# Varying a minibinder against a BclA C-terminal domain-containing protein

The starting design is a 75-residue minibinder, and its target is a BclA C-terminal domain-containing protein from Priestia. All structures and outcomes here are computed predictions, untested by experiment.

Target sequence: MSSCRKKHCYCCSNCTSNSCYCTTSRPSGSSVLPAFGSLRKESGQVIDVDETKVDYDFVGPSANVTLSIVNDTITINESGVYEISMSLTLGINPTDLARGFLFVNDVPLHFSAVSLTVTSNTLALATVSKTIQLELLANDVIDVRIHKVGDSVIVGSSSLTINRIGQ

Starting design: SNMTELEFIRKLAKPFVKLMKEIIKEFKANKGEKPVKVKFAGKTLILKVGQMVELYQKFMAYVEEEVKKWKEANQ

Folding the sequences together gives this model.
Amino acid sequence: MSSCRKKHCYCCSNCTSNSCYCTTSRPSGSSVLPAFGSLRKESGQVIDVDETKVDYDFVGPSANVTLSIVNDTITINESGVYEISMSLTLGINPTDLARGFLFVNDVPLHFSAVSLTVTSNTLALATVSKTIQLELLANDVIDVRIHKVGDSVIVGSSSLTINRIGQ
Amino acid sequence: SNMTELEFIRKLAKPFVKLMKEIIKEFKANKGEKPVKVKFAGKTLILKVGQMVELYQKFMAYVEEEVKKWKEANQ
Repeated sequence: MSSCRKKHCYCCSNCTSNSCYCTTSRPSGSSVLPAFGSLRKESGQVIDVDETKVDYDFVGPSANVTLSIVNDTITINESGVYEISMSLTLGINPTDLARGFLFVNDVPLHFSAVSLTVTSNTLALATVSKTIQLELLANDVIDVRIHKVGDSVIVGSSSLTINRIGQ
Repeated sequence: SNMTELEFIRKLAKPFVKLMKEIIKEFKANKGEKPVKVKFAGKTLILKVGQMVELYQKFMAYVEEEVKKWKEANQ
């Protein structure tokens, strides 16, 4: 059974007992709260119009971001440096091109693009992905949109995952 | 017919795109919680929401076989 010495115990207001459990106040000198979340698609989607948003079906676990499968967006609640992973399964017709882009506040991020191109007389189905790191501000709104050239593009199993990695 | 292979593939794709749209509409109505009954290539399939990629793969195989038949018939 541990005891608390009165002269050297600043964490306990009552040191007269035979048993003393000191509750130290642990001030957070620097608190970096987790911020993360994900959107997933398991259903199909047909893209007929350029820059159509990917329509997600499910939300993943999250903290300090706002997920919406109604708006198909992730809204940033706290500024910071985020790691963003985009995975898209794309089905395209022969000689077509499809690209996926991250959009932040309705503006495309050119360097986020992933692409699928078919130059032969075959259908293509492939999963394309990219991970980037990006400084985001509170209230930034992120979505994924499809650029297509040619006929309809099929979007299959897809995910958008975001994780704050720094201030 | 002087249809190209590419034109033939696109002809097959149109009804499949329409089918995909119908399936997606049903999954939205049931929030992806119930399987959807689909007729494809003369068969009835029961699809869960996570099986949409498998349906597309079946379509690719169907197209490959139909292109083979079409080429043989137009030799």

The binder lays two helices across the target's strands and loops. On the first helix, Leu6 and Ile9 rest against target Pro94, and Arg10 forms salt bridges with target Asp96 and Asp151. Farther along, Val17, Met20 and Ile24 cover a patch that includes target Gly44, Val46 and Ile154, while Lys21 pairs with target Asp48.

Binder Val49, in a loop, and Met52, on the second helix, sit by target Ser43. That helix continues with Tyr56, Phe59, Met60 and Val63, which gather around target Leu123 and Leu125. Each design below is made from, and compared with, the best sequence so far, called the parent sequence.

## Ala13Tyr

Scoring of Ala13Tyr against the target places it above the parent sequence in predicted binding. Alanine, on the first helix, only grazes target Asn93. Tyrosine reaches target Asn93, Leu123 and Asp151 and hydrogen bonds to the backbone of Ser152, so the ring probably fills space that a methyl group leaves empty.

Elsewhere, binder Tyr56 gains hydrogen bonds to the target backbone, and Arg10 loses its salt bridge with target Asp151. Ala13Tyr is carried forward.

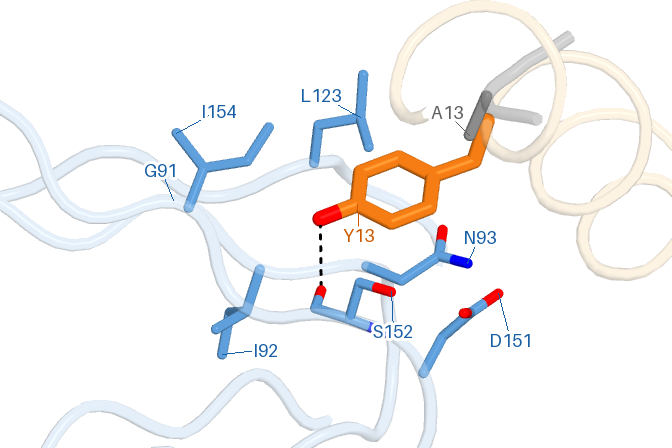
Ala13Tyr, with the old side chain in gray, the new one in orange, and target residues including Asn93, Leu123, Asp151 and Ser152 in blue. Dashes in these pictures mark polar contacts in a single prediction; the text counts only contacts that most of the models share.

## Tyr56Leu

Once Tyr56Leu is made, the modelled interaction with the target is weakened. Tyrosine, on the second helix, lies against target Gly91, Leu125 and Ile154 and hydrogen bonds to the backbones of Ile92 and Ala124. Of these contacts, leucine keeps only Leu125 and Ile154. Glycine leaves the backbone of a strand exposed, and a flat ring may cover that surface better than a short, branched side chain. The parent sequence stays.

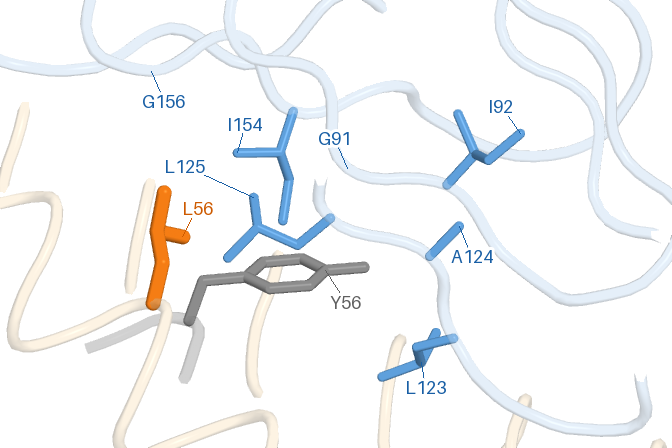
Tyr56Leu among target residues including Gly91, Ile92, Ala124, Leu125 and Ile154.

## Val49Thr + Met52His + Tyr56Trp

In comparison to the parent sequence, the binder carrying Val49Thr + Met52His + Tyr56Trp shows a loss of predicted affinity. Threonine gives up valine's contact with target Ser43, while histidine touches target Ser43 and Gly44 as methionine does. Tryptophan spreads onto target Ile92, Leu123 and Ala124 but lacks tyrosine's hydrogen bonds. Because the substitutions arrive together, the loss cannot be assigned to any one of them, and none is kept.

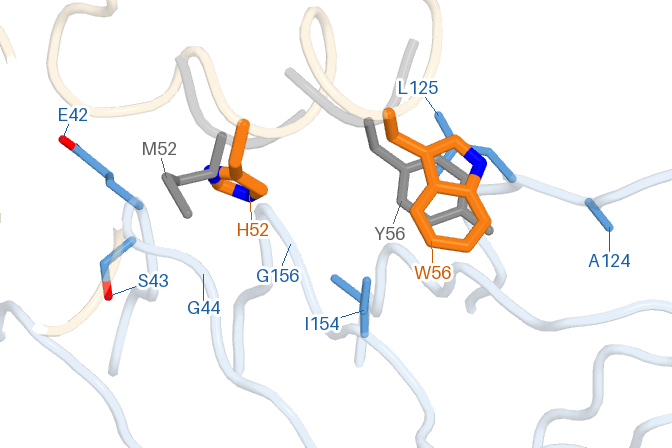
Tyr56Trp and Met52His with target residues including Ser43, Gly44, Ala124, Leu125 and Ile154.

## Met52Ala

The prediction puts Met52Ala far below the parent sequence. Methionine extends from the second helix to target Ser43 and Gly44. With alanine, the binder cannot be placed reliably on the target, so its contacts are unknown. A plausible reading is that a methyl group is too short to support this edge of the interface. Met52 is retained.

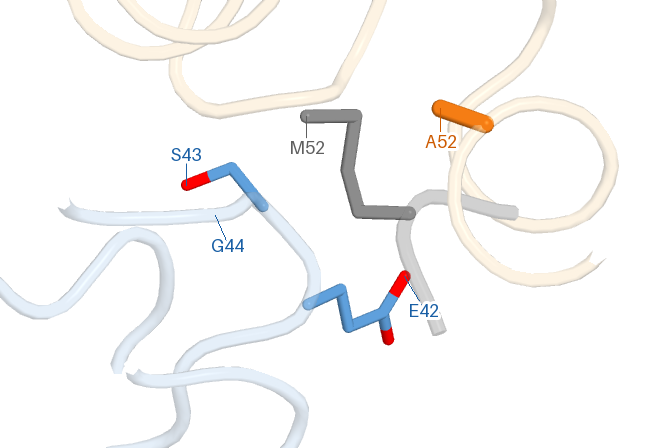
Met52Ala, laid onto the parent's pose, beside target Glu42, Ser43 and Gly44.

## Tyr56Phe

With Tyr56Phe in place, the predicted interaction is strengthened. Phenylalanine keeps the packing on target Gly91, Leu125 and Ile154, but without a hydroxyl it cannot hydrogen bond to the backbones of Ile92 and Ala124. Binder Phe16 also loses contact with target Ile154.

The contacts alone do not explain the gain. Burying a hydroxyl means stripping water from it, and tyrosine's hydrogen bonds may not repay that cost. Read alongside the leucine design, this suggests that the ring is the useful part. Tyr56Phe joins the parent sequence.

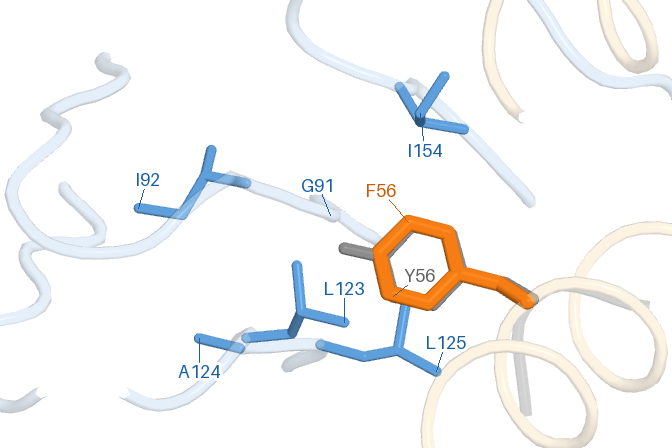
Tyr56Phe with target Gly91, Ile92, Leu123, Ala124, Leu125 and Ile154.

## Lys21Tyr

Relative to the parent sequence, the Lys21Tyr binder has lower computed affinity. Both side chains reach from the first helix to target Val46, but lysine's salt bridge with target Asp48 becomes a hydrogen bond from tyrosine. A neutral hydroxyl is probably a poorer partner for this carboxylate than a positive charge. Lys21 stays.

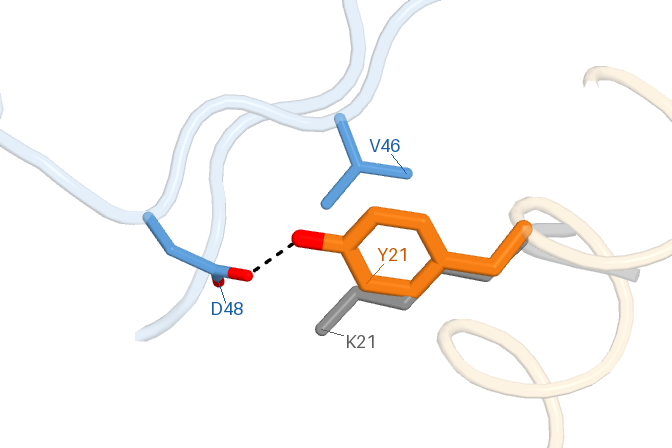
Lys21Tyr next to target Val46 and Asp48.

## Val17Ser

Val17Ser ranks far below the parent sequence in predicted binding. Valine, midway along the first helix, packs against target Ser152, whereas serine only brushes target Val46. Binder Tyr13 and Phe16 gain contact with target Ile154, but that does not rescue the design. The smaller, polar serine likely leaves the middle of the interface poorly filled, and it is not kept.

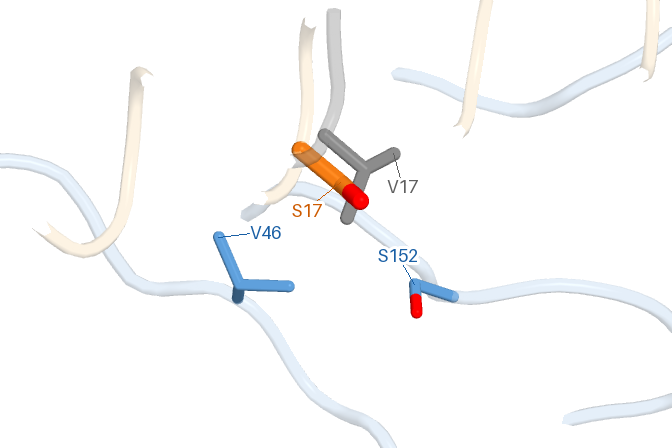
Val17Ser with target Val46 and Ser152.

## Ile9Thr + Lys11Leu + Val49Asn

Once Ile9Thr + Lys11Leu + Val49Asn is introduced, the modelled interaction is greatly strengthened. On the first helix, threonine keeps isoleucine's contact with target Pro94 but lets go of Leu123. Position 11 has no lasting contact with the target as either lysine or leucine. In the loop, asparagine rests on target Ser43 just as valine does.

Nearby, binder Leu6 gains contact with target Asn121, and Arg10 gains packing and a backbone hydrogen bond with target Asn93. Binder Lys28 loses its salt bridge with target Asp55, and Met52 leaves target Ser43. The first helix may settle better against the target's loops, but the contacts do not clearly account for so large a gain, and no single substitution can be credited. All three are carried forward.

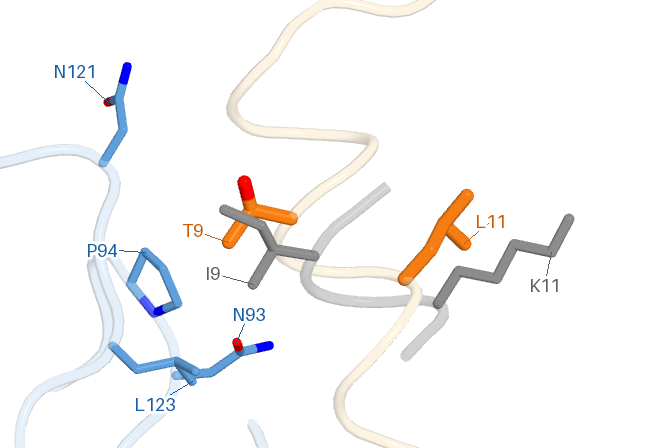
Ile9Thr and Lys11Leu with target Asn93, Pro94, Asn121 and Leu123.

## Tyr13Asn

Compared with the parent sequence, the binder carrying Tyr13Asn shows a large loss of predicted affinity. In the parent, tyrosine touches target Ile92, Asn93, Leu123, Asp151 and Ser152 and hydrogen bonds to the Ser152 backbone. The asparagine design yields no trustworthy bound arrangement. Asparagine can form hydrogen bonds too, but it presumably lacks the reach and surface to span this site. Tyr13 remains.

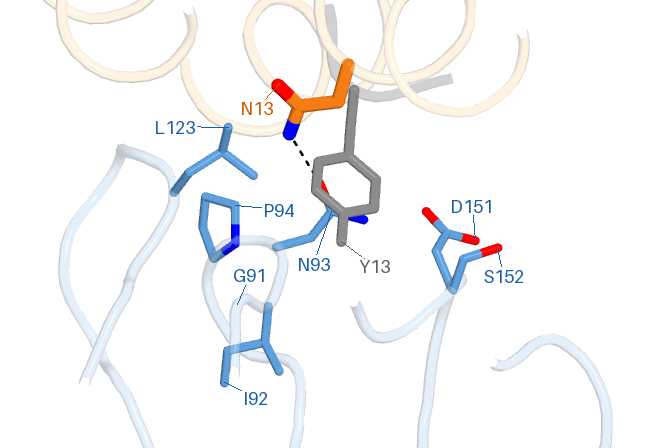
Tyr13Asn among target residues including Ile92, Asn93, Leu123, Asp151 and Ser152.

## Phe59Ile

Scoring places Phe59Ile far below the parent sequence in computed binding. Phenylalanine, on the second helix, leans on target Leu123, which isoleucine hardly reaches. The first helix also loses contacts with target Ile92, Asn93 and Asn121. Both side chains are hydrophobic, so the ring's reach and shape probably matter, perhaps helping to seat both helices. Phe59 is kept.

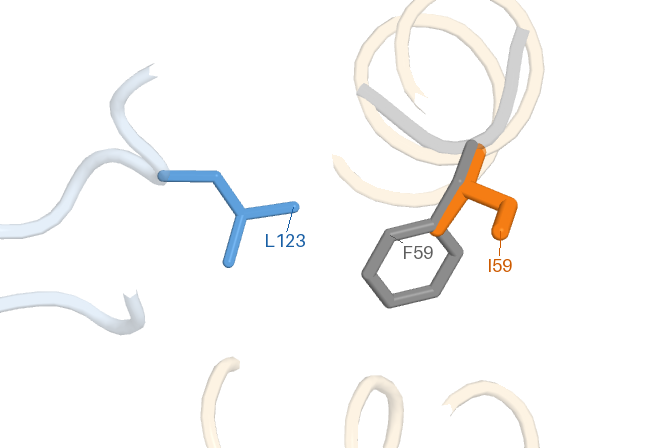
Phe59Ile beside target Leu123.

## Glu5Arg

Making Glu5Arg undermines the predicted interaction. Glutamate, early in the first helix, has only a glancing contact with target Asn121, while arginine packs against it. Binder Thr9 gains contact with target Leu123, and Lys14 pairs with target Asp151, but Arg10 loses its packing and backbone hydrogen bond with target Asn93. That loss may outweigh the additions, a reminder to inspect the neighbours of a substituted residue. The parent sequence is unchanged.

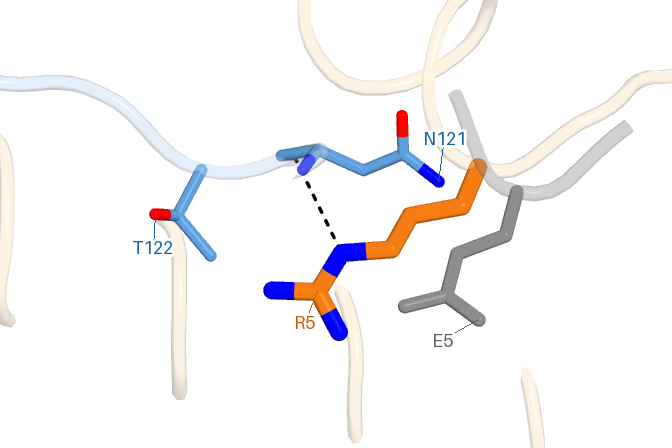
Glu5Arg with target Asn121 and Thr122.

## Met60Ile

Against the parent sequence, the Met60Ile binder shows a steep drop in expected affinity. Methionine, on the second helix, lies across target Leu123 and Leu125. With isoleucine, the binder's position is too uncertain to read contacts from. Isoleucine branches close to the backbone, so it may fit these leucines less well than a flexible, unbranched chain. Met60 stays.

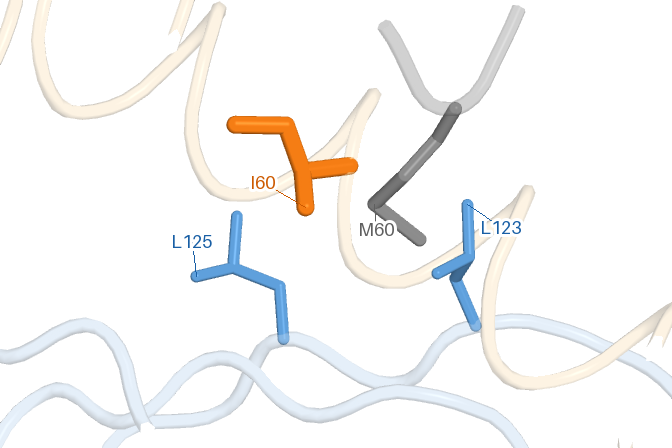
Met60Ile, laid onto the parent's pose, with target Leu123 and Leu125.

## Arg10Thr

Arg10Thr falls below the parent sequence in predicted binding. Arginine hydrogen bonds along the target loop at Asn93, Pro94 and Thr95 and forms salt bridges with target Asp96 and Asp151. Threonine offers only a hydrogen bond to Asn93. Binder Lys14 takes up target Asp151, but this apparently cannot replace a long, positive side chain that engages both the loop and the acidic residues. Arg10 is retained.

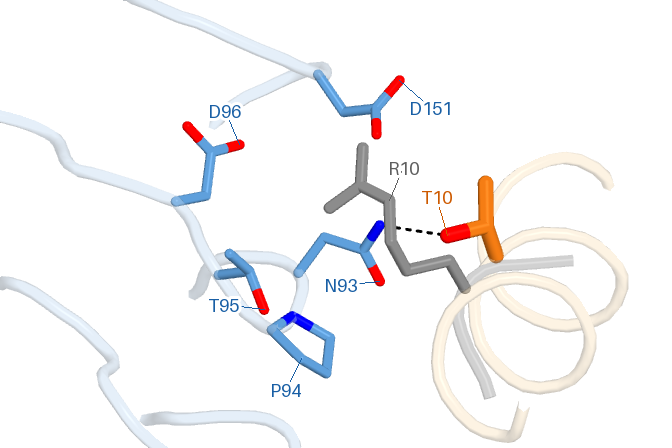
Arg10Thr with target Asn93, Pro94, Thr95, Asp96 and Asp151.

## Ile24Ser

Once Ile24Ser is made, the modelled interaction is much weaker. Isoleucine, late in the first helix, covers target Gly44 and Gln45. Serine trades that packing for a hydrogen bond to the Gly44 backbone. Contacts shift elsewhere too: binder Lys28 regains target Asp55, while Phe56 loses target Leu123. The new polar contacts seem a poor exchange for isoleucine's nonpolar bulk, and the substitution is dropped.

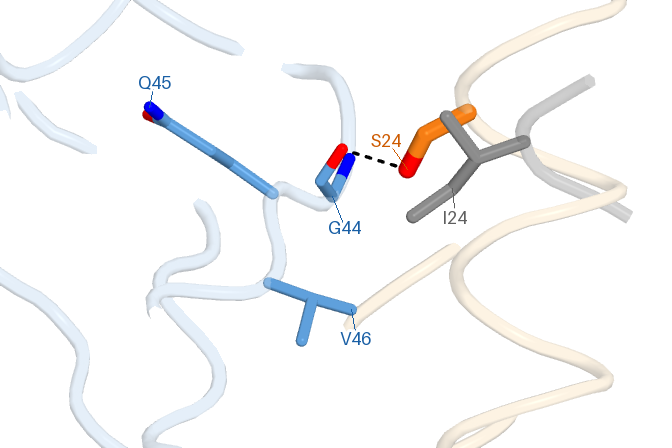
Ile24Ser beside target Gly44, Gln45 and Val46.

## Tyr13Leu

In comparison to the parent sequence, the binder carrying Tyr13Leu shows a large loss of computed affinity. Of tyrosine's broad set of target contacts, leucine retains only Asn93, and the hydrogen bond to Ser152 is gone. Binder Leu6 also parts from target Asn121, and Arg10 from target Asn93. Alanine, asparagine and leucine all fare worse than tyrosine here, which suggests that the site suits a long aromatic side chain. Tyr13 is kept.

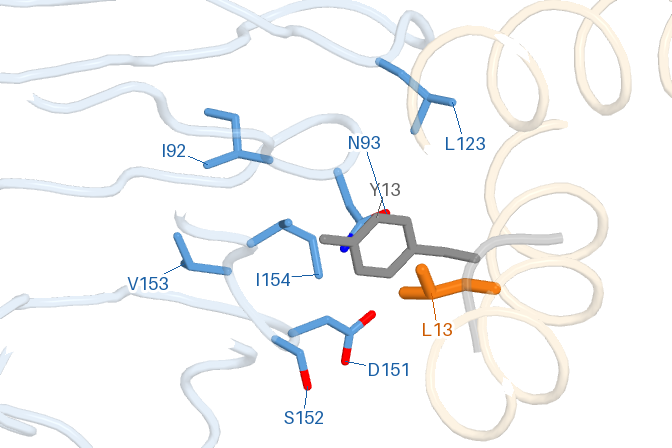
Tyr13Leu among target residues including Ile92, Asn93, Leu123, Asp151 and Ser152.

## The final design

The best design carries Ile9Thr + Lys11Leu + Ala13Tyr + Val49Asn + Tyr56Phe. It ranks far above the starting design in predicted binding, and its interface is modelled with confidence.

Final sequence: SNMTELEFTRLLYKPFVKLMKEIIKEFKANKGEKPVKVKFAGKTLILKNGQMVELFQKFMAYVEEEVKKWKEANQ

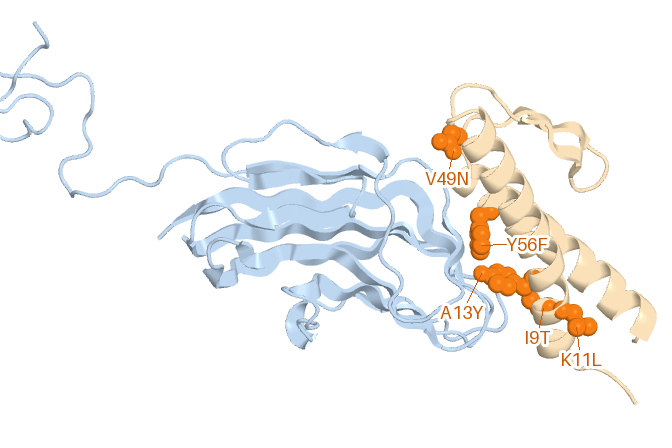
The whole final complex, with the target in pale blue, the binder in pale orange, and side chains that differ from the start as orange spheres.

## What this target wants from a binder

The predictions favor an aromatic centre. Binder Tyr13 spans from target Asn93 and Leu123 to Ser152, and Phe56 covers target Gly91, Leu125 and Ile154, where it does better than tyrosine or leucine. Binder Phe59 and Met60 complete the hydrophobic cover on target Leu123. Toward the other end, the predictions favor nonpolar bulk at binder Val17, Ile24 and Met52.

Positive side chains are preferred opposite the target's aspartates: binder Arg10 for Asp96 and Asp151, and binder Lys21 for Asp48. Binder Thr9, Leu11 and Asn49 are favored as a set, with their separate roles unresolved.

The predictions argue against shrinking the packing residues at binder positions 13, 17, 24 and 52, placing isoleucine at 59 or 60, removing the charge at 10 or 21, or putting arginine at 5. On this surface, they tend to favor well-fitted packing and matched charges over an extra hydrogen bond.